Interviewer: The target is a bacterial histidine phosphatase family protein, with this sequence: MPTILFVRHADIDVPPALGATNPPLNTAGQARATDLARVVGSAGVTAVFTSALTRTKQTVKPLATQLGLQPHEVPTPAELAQKMLAGALGPVVLVAGHSNTVPEMIAAFGVPSPIPPIGEREFDNLYVVTVGGPGPATVVRLKYGEASTTGA

The starting nanobody, numbered sequentially along its chain, is: QVQLVESGGGSVQAGGSLRLSCAASGNVRGVIAVGWFRQAPGKEREGVAALDLDSEVTYYADSVKGRFTVSLDNAKNTVYLQMNSLKPEDTALYYCAAAVQRRYYSLLSVKQYQYWGQGTQVTVSA

Modelled complex:
Amino acid sequence: MPTILFVRHADIDVPPALGATNPPLNTAGQARATDLARVVGSAGVTAVFTSALTRTKQTVKPLATQLGLQPHEVPTPAELAQKMLAGALGPVVLVAGHSNTVPEMIAAFGVPSPIPPIGEREFDNLYVVTVGGPGPATVVRLKYGEASTTGA
Amino acid sequence: QVQLVESGGGSVQAGGSLRLSCAASGNVRGVIAVGWFRQAPGKEREGVAALDLDSEVTYYADSVKGRFTVSLDNAKNTVYLQMNSLKPEDTALYYCAAAVQRRYYSLLSVKQYQYWGQGTQVTVSA
């Protein structure tokens, strides 16, 4: 029964222009990355995935350092699901993604109901997804670290 | 309010290229995704390409994959659609769109977007 832990990247400042030039975590985001390592550091994580963007890499850095793991860039949602179900990545993995890719990846595991949209300033969700049982994949949404501003 | 102004449309022979531009102004800091849509006469508006600004992931309709590229110049608040290997079937009015509220729709769905430009015509002759 593989378990995937999903988070969006931690806190960044909202850029003043259309889009961003790969912003790093702000001070709150750095604290949240430390909180993530504390919260999931004993879960038995054997692989860590990020996007190519600095903010996802910084989000997992404390955890990855604590566990001696090298993060990898996440493949397509279908490829990640295939690898997890085949047992290639060990029993527990962590994925740091984005407000669009986290729901897409969770859906790729066959969770029956979509998770709610992740708000632009919502950084405090931890999704625990379990797969490989006789029923459909399940998701539990937890909160971690300092509360984010609620938003759509 | 986000204002979107498309430009770069025109006539080109099949096999040619065009680059469309979409200049964004107003409250652009709230934009979460940008998309390009097209509407041929008598057809529904369809998603062509989109860019999610959180992940920077791009999405393309199957009919344009490998031929069209969406990109962003955030210094100019301008979104581009590079259209290569154009076909007569690409003839349409092309619209730029911006989303400021995330909804549970595909980024290629018109329902995901709250702001629209007036469109720029692309005509591809055989």

Designer: All structures and binding effects here are model predictions, not experimental findings.

Interviewer: The first candidate is S55E. In the binder's CDR2, S55 rests against target H98 and hydrogen-bonds to N100. What does glutamate do?

Designer: It scores far below the parent, here the starting design, and the model cannot place it reliably. A longer, charged side chain may not fit the serine's space.

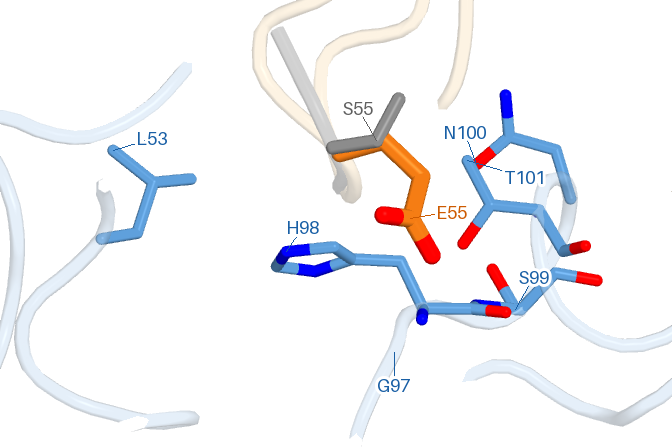
S55E laid onto the parent's pose near H98 and N100, with the old side chain gray, the new one orange and target residues blue. Here and below, any dashes link polar atoms that lie close in one sampled model; the text goes by what most predictions agree on, which may be fewer bonds.

Interviewer: What about V31Y in CDR1, where the valine touches target L18?

Designer: The ranking is about level, so the parent stays. Tyrosine finds no lasting contact. Binder V28 lets go of target A17 and L18, and binder L53 loses L18. Meanwhile, binder N27 reaches L18 and bonds to the P16 backbone, and binder R29 nears the like-charged target R55. Gains and losses may cancel.

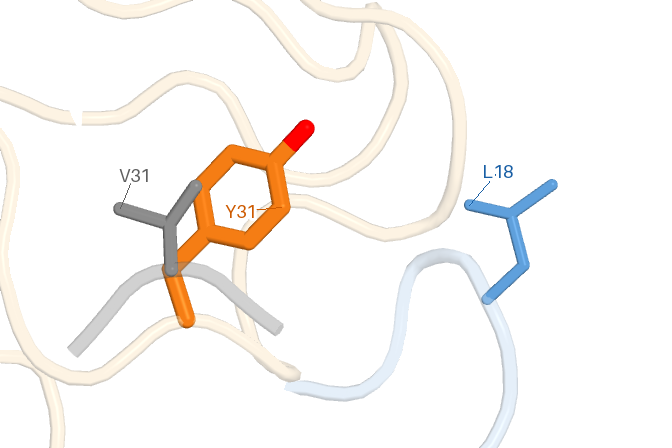
V31Y beside target L18.

Interviewer: And S55N, replacing the serine at target H98 and N100 with an amide?

Designer: Predicted affinity falls sharply, with no dependable pose. Asparagine can also hydrogen-bond, so polarity alone seems insufficient.

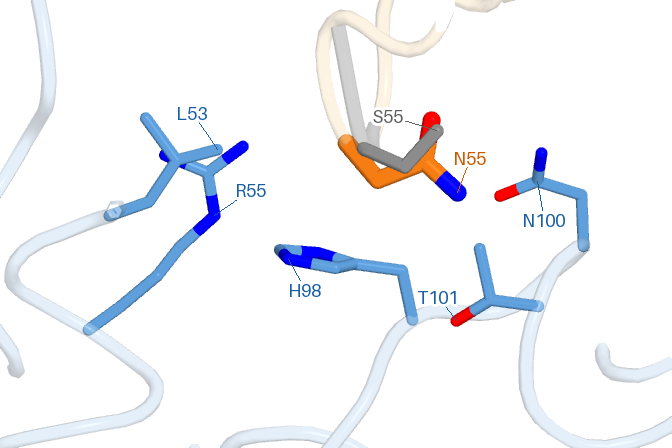
S55N overlaid on the parent's pose, near target H98 and N100.

Interviewer: Binder E56, in CDR2, lies against target L53. How does E56V fare?

Designer: It is much less likely to bind, by the model, which settles on no clear arrangement. Valine might seem a natural partner for leucine, but its branching could disturb the loop, or glutamate's reach or charge could matter.

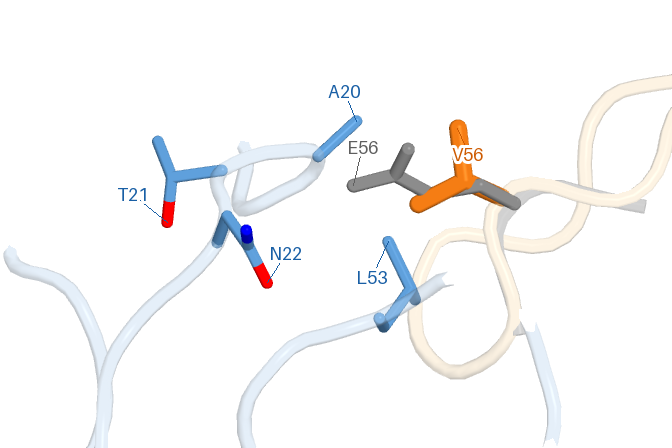
E56V with target A20, T21, N22 and L53.

Interviewer: S55G removes the side chain that meets target H98 and N100. What follows?

Designer: The predicted effect is strongly negative, and the pose is uncertain. Glycine cannot crowd anything, so I suspect the missing hydroxyl or a floppier loop.

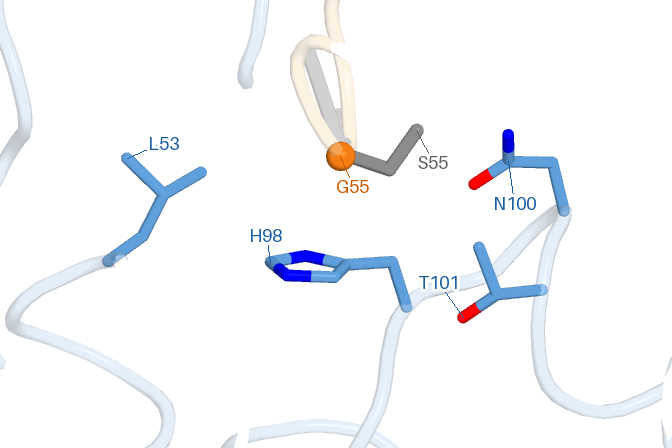
S55G near target H98 and N100.

Interviewer: What if that serine, bonded to target N100, becomes arginine in S55R?

Designer: This candidate ranks far worse and has no trustworthy placement. Neither charge suits the position, plausibly because both side chains are too long.

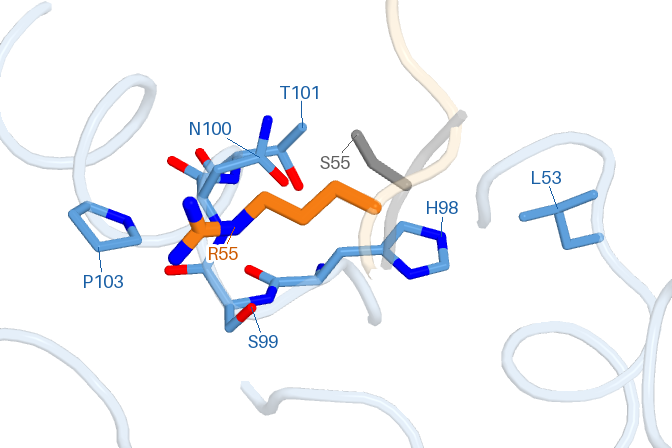
S55R set onto the parent's pose, near target H98, S99 and N100.

Interviewer: Binder D54, also in CDR2, forms salt bridges with target R8 and R55 and hydrogen-bonds to H9, H98 and S99. What does D54T do?

Designer: Predicted affinity drops steeply, and no convincing complex emerges. This pocket of arginines and histidines looks suited to an anion, and threonine's neutral hydroxyl probably cannot replace a carboxylate.

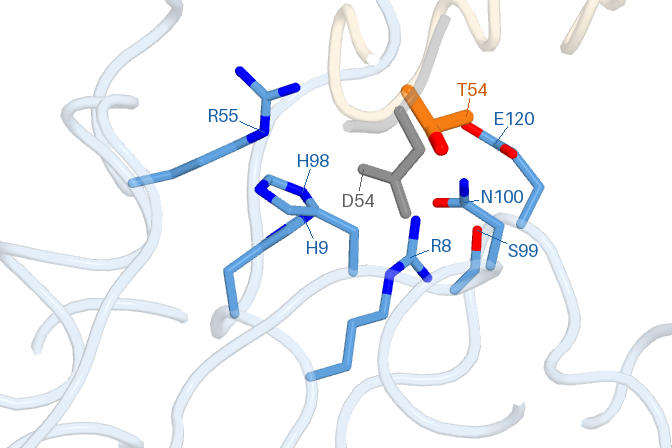
D54T on the parent's pose, among target R8, H9, R55, H98 and S99.

Interviewer: In CDR3, binder R102 hydrogen-bonds to target S99 and leans on P117. How about R102E?

Designer: The model finds it far less likely to bind and leaves its position unresolved. Glutamate is shorter and cannot donate a hydrogen bond as arginine does, which may cost both contacts.

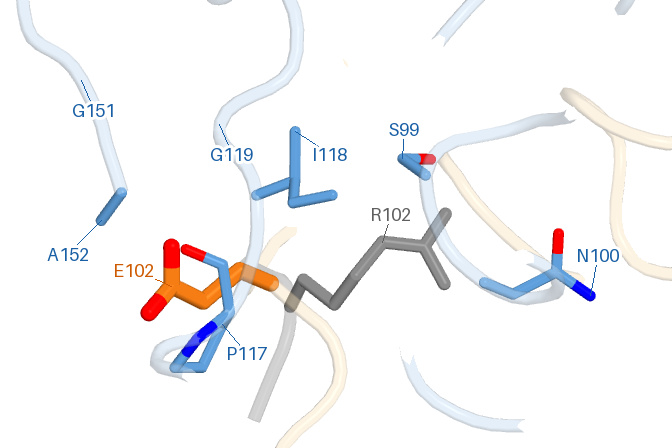
R102E overlaid on the parent's pose, near target S99 and P117.

Interviewer: Binder V28, in CDR1, touches target A17 and L18. Does V28I change anything?

Designer: The predicted effect is roughly neutral, and the mutation is not kept. Isoleucine meets the same residues, so its extra carbon apparently adds little.

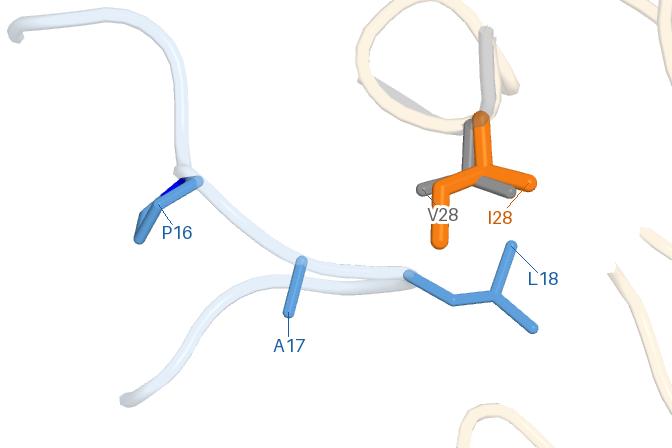
V28I beside target P16, A17 and L18.

Interviewer: Binder D52, in CDR2, sits against target N100. What happens with D52N?

Designer: It scores well below the parent, without a reliable pose. The shape hardly changes, so the N100 contact does not explain this. Perhaps the carboxylate helps hold the loop in shape.

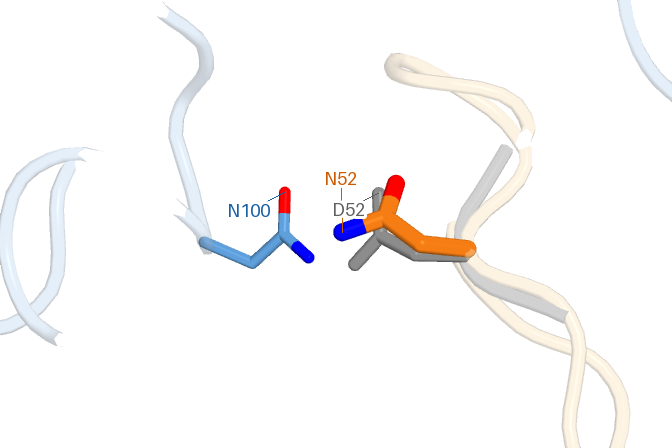
D52N laid onto the parent's pose, beside target N100.

Interviewer: Binder Y104, in CDR3, rests on target P114. What comes of Y104R?

Designer: Predicted affinity rises, and this candidate becomes the parent. Arginine still rests on P114, so the contacts offer no clear cause. A flexible, charged side chain may suit this spot better than a ring.

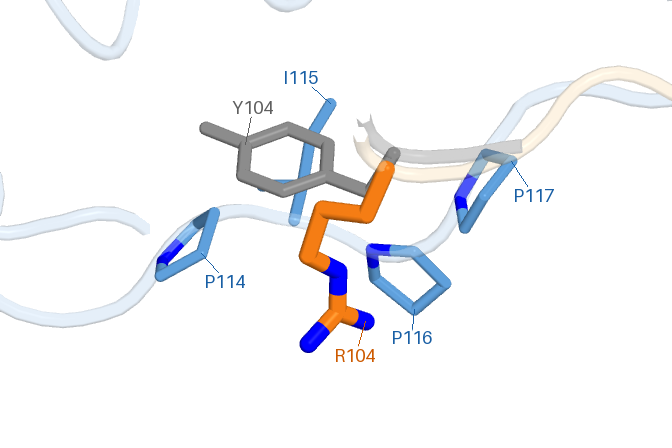
Y104R beside target P114 through P117.

Interviewer: On that parent, D52L puts leucine where the binder's aspartate meets target N100. How does it rank?

Designer: Far worse, and the model cannot dock it with confidence. Leucine is similarly branched but nonpolar, which again suggests a role for the carboxylate.

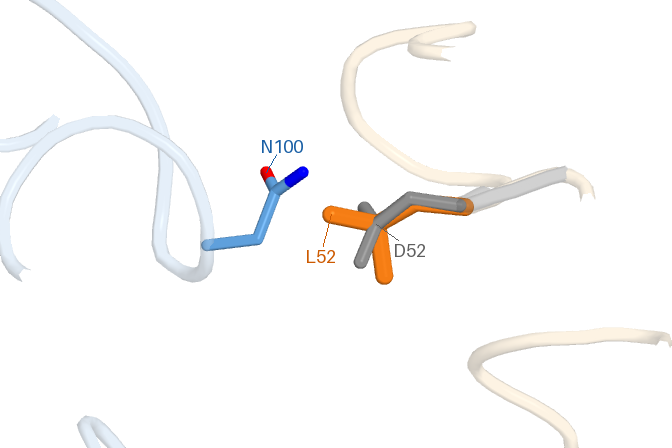
D52L set onto the parent's pose, beside target N100.

Interviewer: What about R104F, replacing the binder arginine that touches target P114?

Designer: The predicted effect is negative, so arginine stays. Phenylalanine touches both P114 and P117, yet the wider contact brings no benefit. Both aromatic residues trail arginine, hinting that charge or flexibility matters more here than covering prolines.

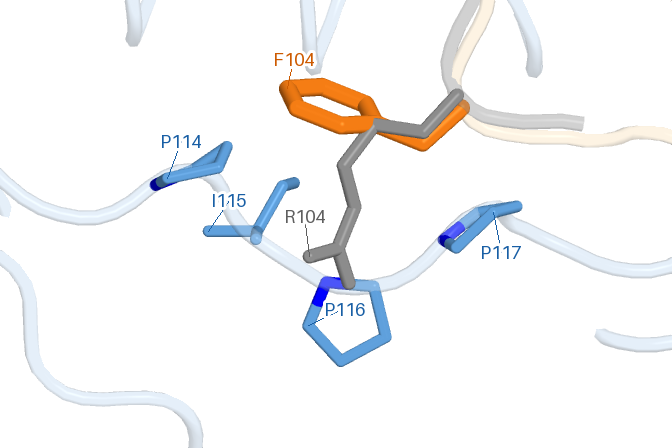
R104F beside target P114 through P117.

Interviewer: And D54L, at the binder aspartate paired with target R8 and R55?

Designer: By the model, binding becomes much less likely, and no firm pose appears. Leucine's side chain offers neither salt bridges nor hydrogen bonds, so like threonine it probably leaves the pocket's charges unsatisfied.

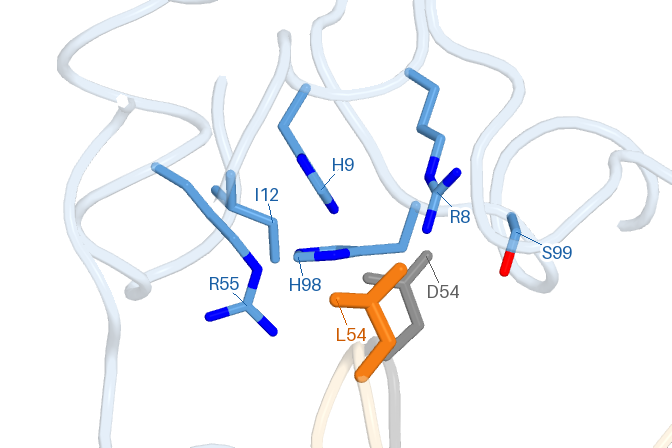
D54L on the parent's pose, among target R8, H9, R55 and H98.

Interviewer: D52Y swaps the binder aspartate next to target N100 for a large ring. What is the result?

Designer: It ranks far below the parent. Tyrosine keeps the N100 contact and hydrogen-bonds to target S99, but binder R102 stops packing against S99, and binder R29 loses a bond to the target's V14 backbone. The ring may shift its neighbours, and like asparagine and leucine it lacks the negative charge.

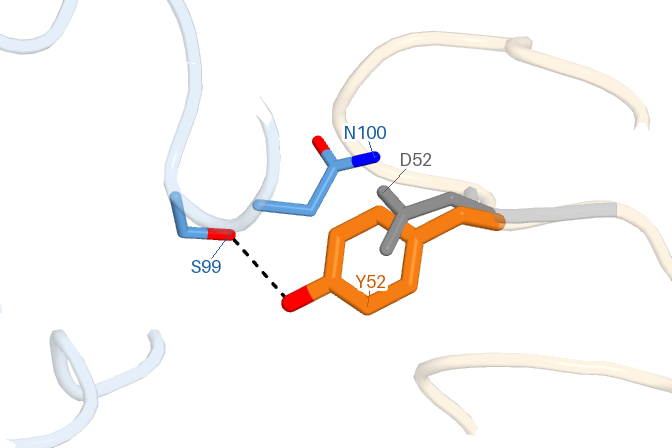
D52Y with target S99 and N100.

Interviewer: Binder V57, in CDR2, only grazes target N100 and T101. What does V57K do?

Designer: It scores above the parent and is carried forward alongside Y104R. Lysine forms a salt bridge with target E104, and binder R29 gains packing against target V14. Reaching an acidic residue from a little-used position is the likely benefit.

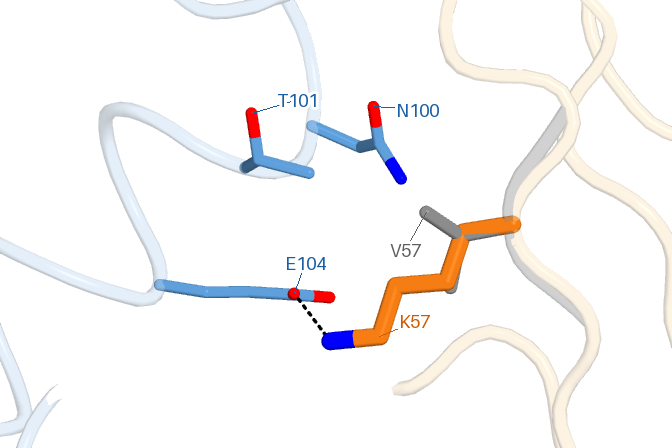
V57K with target N100, T101 and E104.

Interviewer: S55T keeps a hydroxyl where the binder's serine meets target H98 and N100. How does it do?

Designer: Predicted affinity falls a long way, and the placement is unreliable. Even an added methyl seems unwelcome. Together with the glycine and the larger replacements, this suggests the site needs both serine's small size and its hydroxyl.

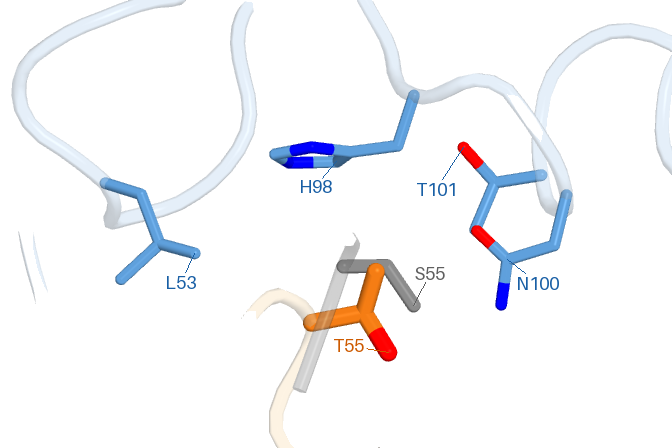
S55T overlaid on the parent's pose, near target H98 and N100.

Interviewer: Which design is best overall?

Designer: The one carrying V57K and Y104R. It ranks far better than the start, though its predicted interface is only moderately confident. Its sequence is: QVQLVESGGGSVQAGGSLRLSCAASGNVRGVIAVGWFRQAPGKEREGVAALDLDSEKTYYADSVKGRFTVSLDNAKNTVYLQMNSLKPEDTALYYCAAAVQRRRYSLLSVKQYQYWGQGTQVTVSA

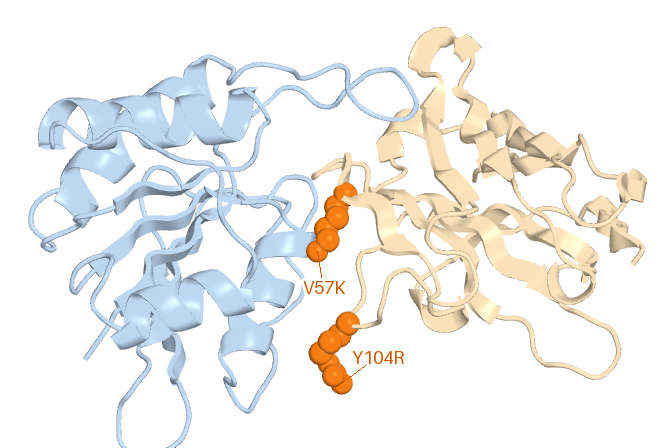
The whole final complex, with the target pale blue, the binder pale orange and the side chains at V57K and Y104R as orange spheres.

Interviewer: What does this target want from a binder?

Designer: The predictions favor a precise CDR2: aspartate at 54 for the pocket of target R8, H9, R55 and H98, serine at 55 and aspartate at 52 beside target N100, and glutamate over valine at 56.

Around that core, they favor lysine at binder 57 to pair with target E104, arginine at 102 against target S99 and P117, and arginine over an aromatic at 104. Binder V28, V31, L53 and L72 form a hydrophobic patch around target L18, where the larger residues tried at 28 and 31 bring no predicted gain.

The changes to avoid are removing the CDR2 carboxylates, resizing binder S55 and reversing the charge of binder R102. The modelled gains come from long, positive side chains at positions that had only modest contact.